The target is peptide deformylase 2 from Clostridium perfringens.

Target sequence: MAVKKIVQIGHEALKKVSEPVKDVNEVKGLIQDLKDTLATVEGIGLAAPQIAVNKRVVYINFGDGENEYVLINPEVTGVSKETYEDYEGCLSYVMHEGLVERPRAVRIQALNEKGELKVYEAQDLLARCFLHEIDHLEGIMYVDRAKEMYELVEK

Starting minibinder sequence: MSSKQKEILAAARKAQDEGASPEEISELLREKWREYAAEMSAEERRALLAAIRRGELPFKEIKKELGERLAIDFLLSPMMALYRMNGLSMW

Folding the sequences together gives this model.
């Protein structure tokens, strides 16, 4: 079990295009680190660059016991023509949010932990989550896409 | 589920029965949860977020009521609202 530091905006790892995983067995430790790290924060998604590892691995867990995704080498294979704006934040840019336009629906392909190719079709907030996390693998943060940025304060 | 959560589910079901599109119901869920979150204290919001993260929303039952797409939104909409109101990041 290894909890890693979540690097913050400005860190070089967040700016790099991540390298494909050649053998899923070589990232089992990385996947466990993502799980352990996300469990310590109140979040539902974490990409490997956010813990300073430039491999194409994303972990998503709602915490509900039903919705958990390990995405290895994910690729966007389709998006809807319809887009919509909604707010996004990032564990790598705390206390901020931005208004970001994204497709309402997305189709992705990715390997799971077993190295099996899976297809995921998602809409609405789940689609936004997938696209947000996949952007990290391209060195893109939501701030690069935001129309407007806001600083958050606890109410 | 609490009475407030049941009320939001009932609103979504009513809209569905009246022929609203999934997109319209998704927006309704986000609006209802934003309104509810705004009435809570920060402590109440943190407690509810933790409960959702422990799986205390009955996802399988909600899925039977609304279908998978809207059940996922029923789960994520409160998390987004509660994260934003507490100055936290969801992903």
């Amino acid at each position: 079990m290894a909890v890693k530091k979540i690097v913050q905006i400005g860190h070089e790892a967040l700016k790099k295009v991540s390298e494909p995983v050649k053998d899923v067995n070589e990232v089992k430790g990385l996947i466990q680190d993502l799980k352990d790290t996300l469990a310590t924060v109140e979040g539902i998604g974490l990409a490997a660059p956010q813990i300073a590892v430039n491999k194409r691995v994303v972990y998503i867990n709602f915490g509900d016991g039903e919705n958990e995704y390990v995405l290895i080498n994910p690729e966007v294979t389709g998006v809807s023509k319809e887009t919509y704006e909604d707010y996004e934040g990032c564990l790598s840019y705390v206390m901020h949010e931005g208004l970001v336009e994204r497709p309402r629906a997305v189709r992705i392909q990715a390997l799971n932990e077993k190295g099996e190719l899976k297809v995921y079709e998602a809409q609405d907030l789940l689609a936004r989550c997938f696209l947000h996390e996949i952007d990290h693998l391209e060195g893109i943060m939501y701030v690069d896409r935001a129309k407007e940025m806001y600083e958050l304060v606890e109410k | 589920m609490s009475s407030k959560q049941k009320e939001i589910l009932a609103a979504a079901r009513k809209a569905q029965d009246e022929g609203a599109s999934p997109e319209e119901i998704s927006e309704l869920l986000r609006e209802k949860w934003r309104e509810y979150a705004a009435e809570m204290s920060a402590e109440e919001r943190r407690a509810l977020l933790a409960a959702i993260r422990r799986g205390e929303l009955p996802f399988k039952e909600i899925k039977k009521e609304l279908g998978e797409r809207l059940a996922i939104d029923f789960l994520l909409s409160p998390m987004m609202a509660l994260y934003r109101m507490n100055g936290l990041s969801m992903w």

All structures and binding effects described here are computed predictions, not measurements.

## Round 1: positions 90 and 91

Problem: Do M to A at position 90 and W to R at position 91 give the binder better affinity than the starting design, our first reference?

Solution: No, predicted affinity is far poorer. Binder M90 packs against target I44 and shares a backbone hydrogen bond with it. Binder W91 nestles among target I44, G45, R128, C129 and H132, hydrogen-bonding to H132 and L91. The variant has no reliable pose, plausibly because two large hydrophobic side chains disappear together.

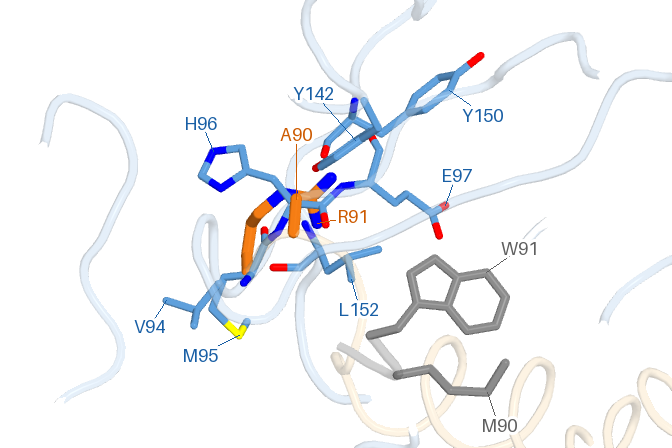
M to A at position 90 and W to R at position 91, overlaid on the reference pose, with old side chains gray, new ones orange and target residues, including M95, H96 and E97, blue. Dashes in these pictures mark polar contacts in a single prediction; the text counts only contacts that most of the models share.

## Round 2: positions 83 and 90

Problem: Can you tell whether Y to K at position 83, with M to S at position 90, improves or worsens binding?

Solution: It greatly worsens predicted binding. In the reference, binder Y83 in helix 5 rests against target E42 and hydrogen-bonds to its backbone, while binder M90 covers target I44. Lysine and serine may replace that packing poorly, but the variant cannot be placed with confidence.

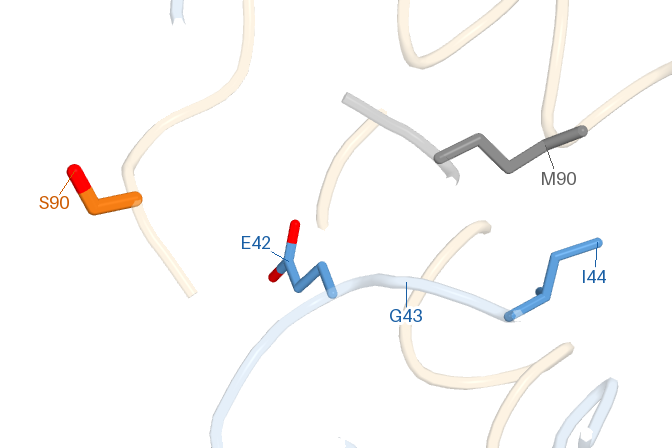
M to S at position 90, overlaid on the reference pose near target E42, G43 and I44.

## Round 3: positions 42 and 75

Problem: Were the binder to carry A to N at position 42 and L to R at position 75, how would it fare?

Solution: Likely far worse than the reference. Binder A42 in helix 3 only grazes target E154 and K155, whereas binder L75 in helix 5 lies against target F62 and D64. No dependable pose emerges. Losing hydrophobic contact with F62 is a reasonable suspect, though neither mutation is tested alone.

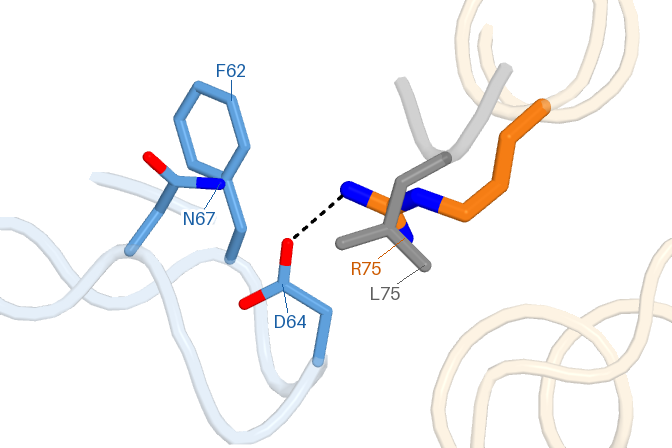
L to R at position 75, with target F62, D64 and N67.

## Round 4: positions 52 and 89

Problem: Briefly, what do I to L at position 52 and S to N at position 89 do to binding?

Solution: They are predicted to impair it severely. Binder I52 in helix 3 has only marginal contact with target G63 and D64. Binder S89, in the terminal loop, fits against target C90 and L91 and hydrogen-bonds to the C90 backbone. The larger asparagine may spoil that fit, although its contacts remain unresolved.

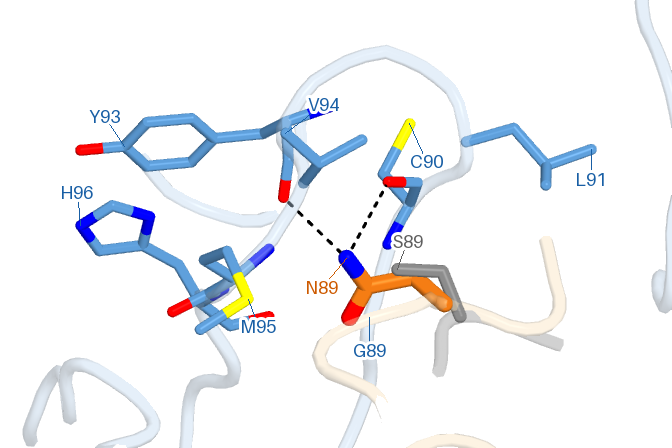
S to N at position 89, with target G89, C90 and L91.

## Round 5: positions 83 and 91

Problem: Is Y to R at position 83, with W to R at position 91, a good or bad idea for binding?

Solution: A bad idea; predicted binding drops steeply. The binder gives up one aromatic side chain against target E42 and another among target I44, R128, C129 and H132. No convincing complex results, suggesting that flexible, charged arginines cannot stand in for one or both ring systems.

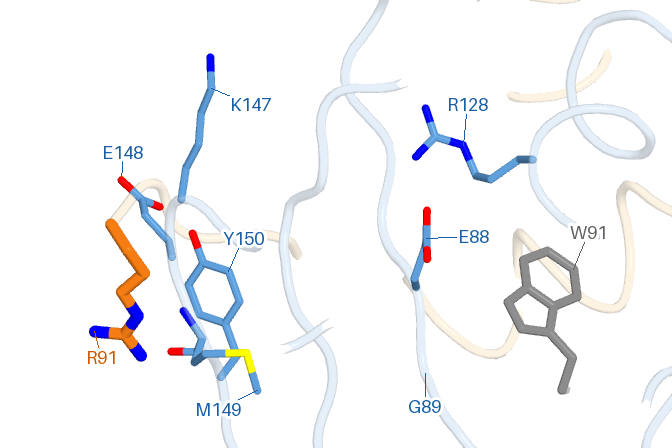
W to R at position 91, overlaid on the reference pose with target E88, G89 and R128.

## Round 6: position 89

Problem: Does S to F at position 89 give better affinity than the reference has?

Solution: No, computed affinity is much poorer. Phenylalanine lacks a hydroxyl to offer the backbone of target C90 and needs far more room than serine. The new pose is uncertain, but this single mutation suggests that the site suits a small polar residue, consistent with round 4.

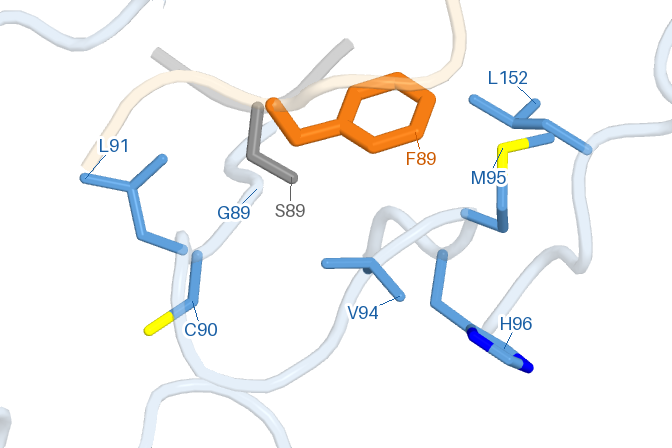
S to F at position 89, with target C90, L91 and V94.

## Round 7: position 76

Problem: Can you tell whether L to P at position 76 improves or worsens binding?

Solution: It sharply worsens modelled binding. Binder L76 reaches from helix 5 into a hydrophobic patch formed by target F62, L125 and L126. Proline has less reach and tends to break helices, and either effect could explain why no trustworthy pose remains.

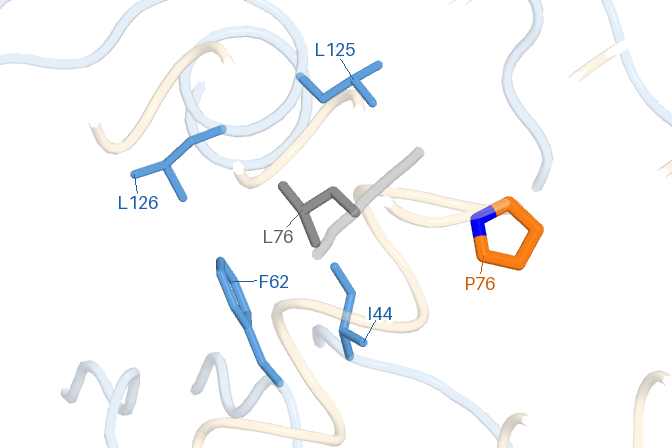
L to P at position 76, overlaid on the reference pose with target F62, L125 and L126.

## Round 8: positions 52 and 91

Problem: Were the binder to carry I to P at position 52 and W to H at position 91, how would it fare?

Solution: Likely much worse than the reference, and without a clear pose. Histidine is aromatic but may be too small to span target I44, R128, C129 and H132 as tryptophan does. Binder I52 hardly meets the target, yet proline there could distort helix 3.

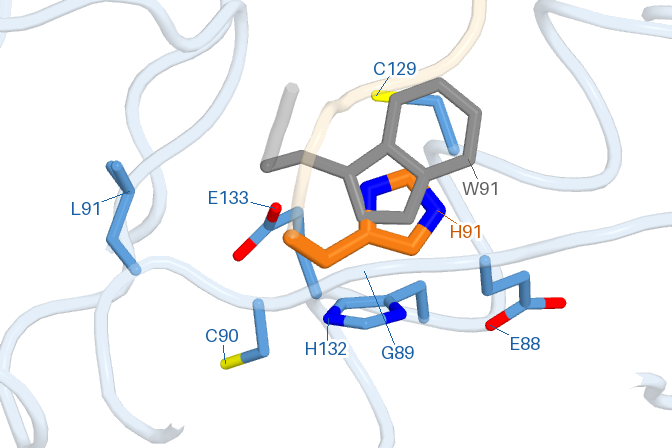
W to H at position 91, with target L91, C129 and H132.

## Round 9: positions 89 and 91

Problem: Briefly, how do S to W at position 89 and W to T at position 91 affect binding?

Solution: They heavily impair predicted binding. A bulky ring replaces the serine beside target C90, while a short side chain replaces the tryptophan against target H132. The new contacts cannot be established, but having tryptophan elsewhere in the loop apparently does not compensate.

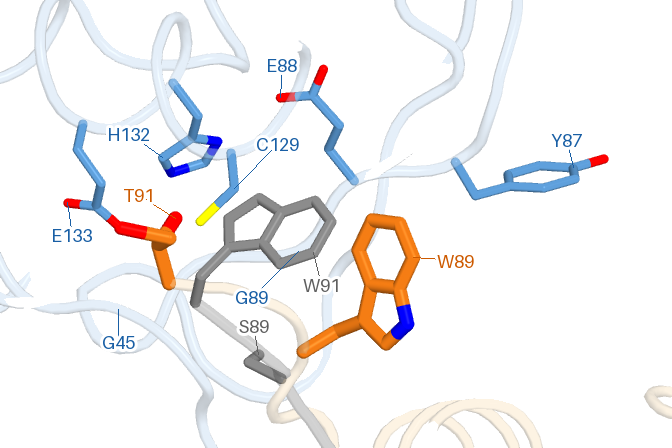
S to W at position 89 and W to T at position 91, with target G89, C129 and H132.

## Round 10: positions 48 and 80

Problem: Is L to F at position 48, with M to K at position 80, a good or bad idea?

Solution: A good idea; predicted affinity rises, and this variant becomes the reference. Binder M80 in helix 5 leans on target L125. Lysine keeps that contact, adding a salt bridge to target D86 and a hydrogen bond to the backbone of target Y87. Its hydrocarbon stem and charged tip seem suited to this boundary between nonpolar and acidic surface.

Elsewhere, binder F59 gains target N67, binder D73 hydrogen-bonds to the target L125 backbone, and binder S89 trades packing on target L91 for G89. Binder position 48 has no lasting target contact before or after, but may contribute indirectly.

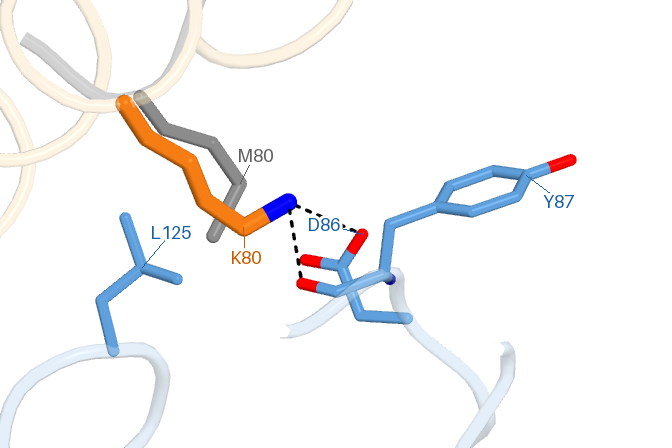
M to K at position 80, with target D86, Y87 and L125.

## Round 11: positions 16 and 85

Problem: Do Q to R at position 16 and M to Q at position 85 give better affinity than the new reference has?

Solution: No, expected affinity is far poorer. Binder Q16 in helix 1 makes no stable target contact, while binder M85 in helix 5 packs against target K155 and shares a backbone hydrogen bond with it. The variant's placement is unreliable, and these contacts do not explain so large a loss.

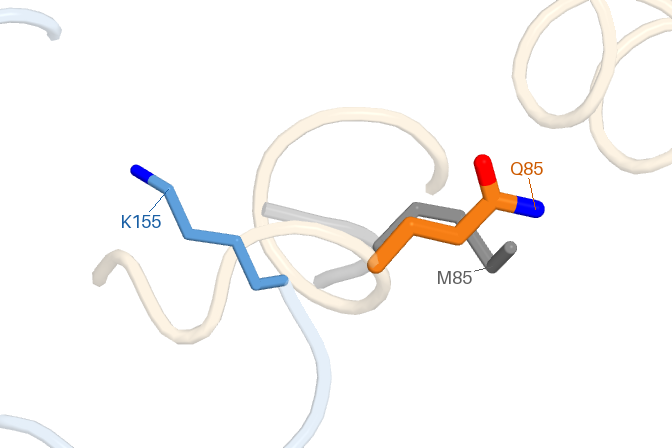
M to Q at position 85, with target K155.

## Round 12: positions 78 and 85

Problem: Can you tell whether P to L at position 78, with M to Q at position 85, improves or worsens binding?

Solution: It improves predicted binding, and both mutations join the reference. Binder Q85 keeps the backbone bond to target K155 but loses the packing. Neither residue at binder position 78 steadily touches the target, though removing proline may stabilize helix 5.

Binder K80 and L88 gain packing against target Y87 and E42, respectively. Binder Y83 loses its hydrogen bond to target E42, and binder W91 its contact with target G45. Since Q85 is tolerated here, the loss in round 11 may reflect R16 or that particular pairing.

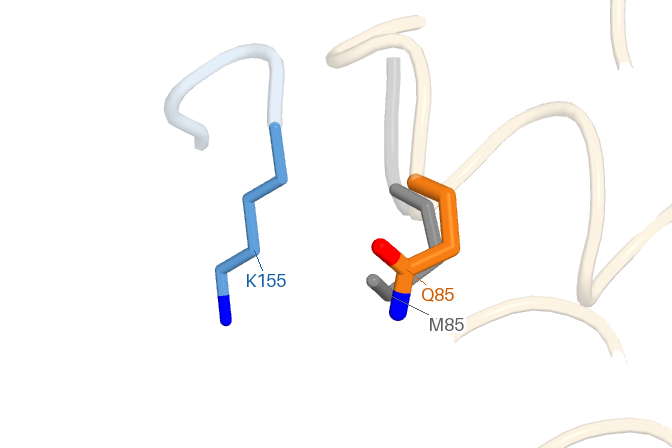
M to Q at position 85, beside target K155.

## Round 13: position 91

Problem: Were the binder to carry W to R at position 91, how would it fare?

Solution: Likely far worse than the reference. Binder W91 packs among target I44, R128, C129 and H132 and hydrogen-bonds to H132, whereas arginine yields no credible pose. This round isolates the position. Together with the earlier histidine and threonine variants, it suggests that the site needs tryptophan's broad ring.

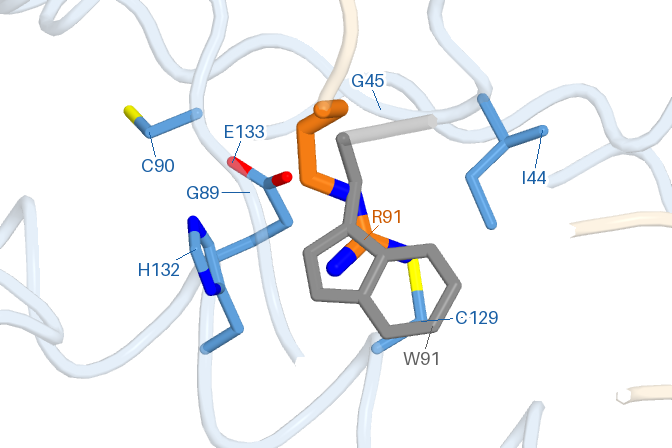
W to R at position 91, with target I44, C129 and H132.

## Round 14: positions 73 and 87

Problem: Briefly, what do D to R at position 73 and G to R at position 87 do to binding?

Solution: They strongly impair computed binding, leaving the pose undetermined. Binder D73 in helix 5 sits near the like-charged target D124, so reversing its charge looks attractive, but it also hydrogen-bonds to the target L125 backbone. Binder G87 merely brushes target M95 and L152 to E154. Losing either that bond or glycine's flexibility in the loop could be responsible.

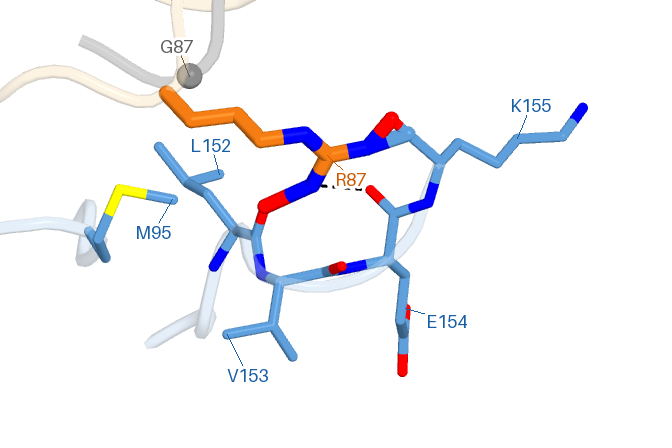
G to R at position 87, with target M95, L152 and E154.

## Round 15: positions 53 and 59

Problem: Is R to T at position 53, with F to V at position 59, a good or bad idea?

Solution: A bad idea; predicted binding falls a long way. Binder R53 in helix 3 forms a salt bridge with target E42, whereas threonine only skims target G63. Binder F59 in helix 4 lies against target E66 and N67, and valine holds neither contact. Binder K60, L75 and K80 also lose packing against target E66, F62 and Y87, respectively, so the shorter side chains seem to loosen the wider interface.

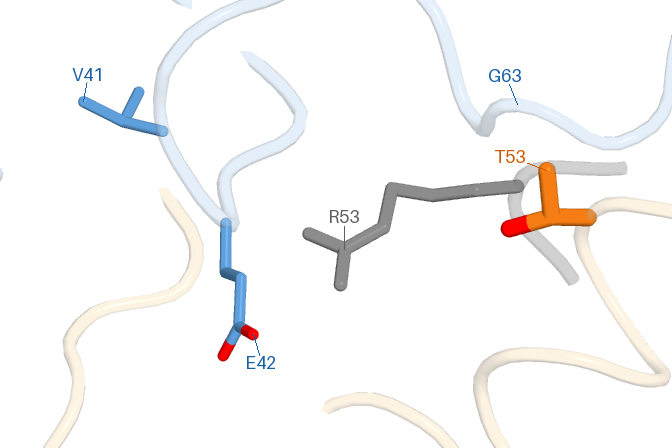
R to T at position 53, with target V41, E42 and G63.

## Round 16: positions 27 and 87

Problem: Do E to Y at position 27 and G to I at position 87 give better affinity than the reference has?

Solution: No, modelled affinity is much poorer, with no well-defined pose. Binder E27 in helix 2 makes a salt bridge with target R104 that tyrosine cannot reproduce. Isoleucine may also crowd or stiffen the binder's loop near target M95, though neither mutation at position 87 is tested alone.

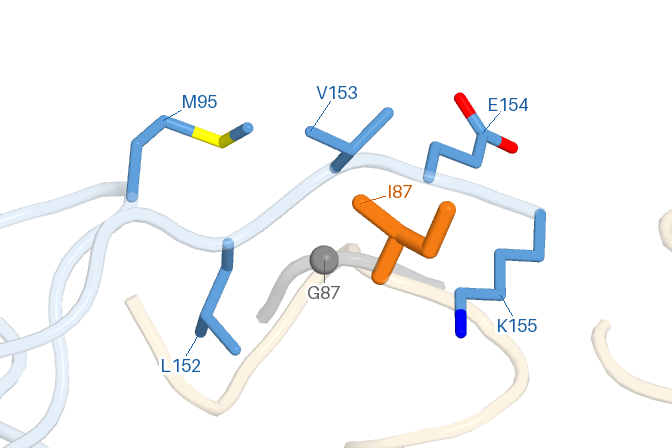
G to I at position 87, overlaid on the reference pose with target M95, L152 and V153.

## Round 17: position 29

Problem: Can you tell whether L to F at position 29 improves or worsens binding?

Solution: It improves predicted binding and is kept. Neither leucine nor phenylalanine at this helix 2 position makes a persistent target contact, so contacts do not explain the gain. Better packing within the binder is one possibility.

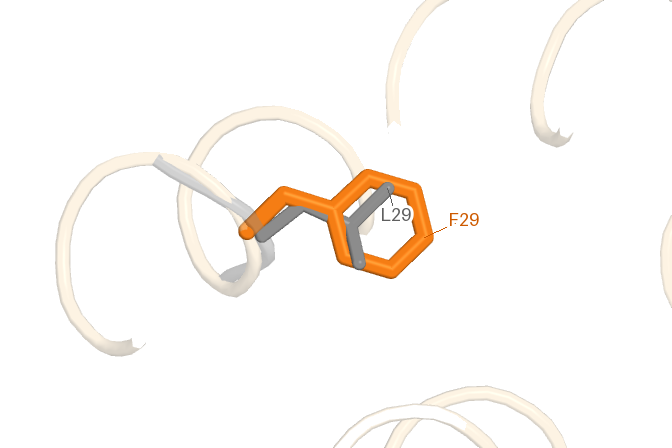
L to F at position 29, with no target residue near enough to draw.

## What the target wants

The best design overall comes from round 17 and is predicted to bind far better than the start. It carries F29, F48, L78, K80 and Q85.

Final sequence: MSSKQKEILAAARKAQDEGASPEEISELFREKWREYAAEMSAEERRAFLAAIRRGELPFKEIKKELGERLAIDFLLSLMKALYRQNGLSMW

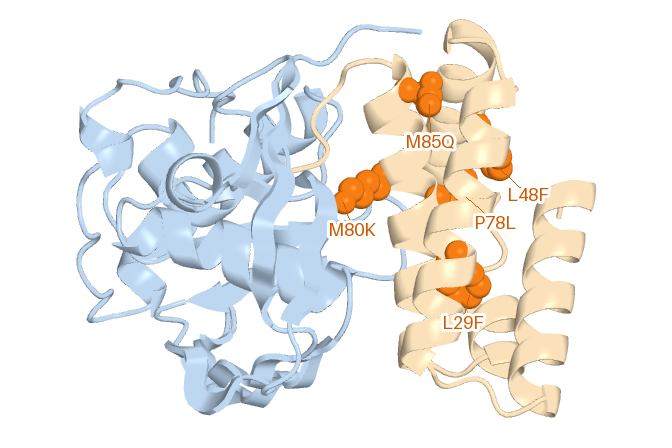
The final complex, with the target pale blue, the binder pale orange and side chains that differ from the start as orange spheres.

The predictions favor an interface built around the binder's terminal loop and helix 5. The clearest preferences are tryptophan at 91 against target I44, R128 and H132, a small hydrogen-bonding serine at 89 beside target C90, and leucine at 76 on target F62, L125 and L126.

Paired mutations give less certain support to hydrophobic binder residues at 75 and 90, aromatics at 59 and 83, arginine at 53, glycine at 87, and lysine at 80 reaching target D86. Hydrophobic mutations without direct target contact can also help, as at 29 and perhaps 48 and 78.

The predictions disfavor replacing binder W91, enlarging S89, introducing proline into helices, and trading the interface's aromatic rings for short or charged side chains.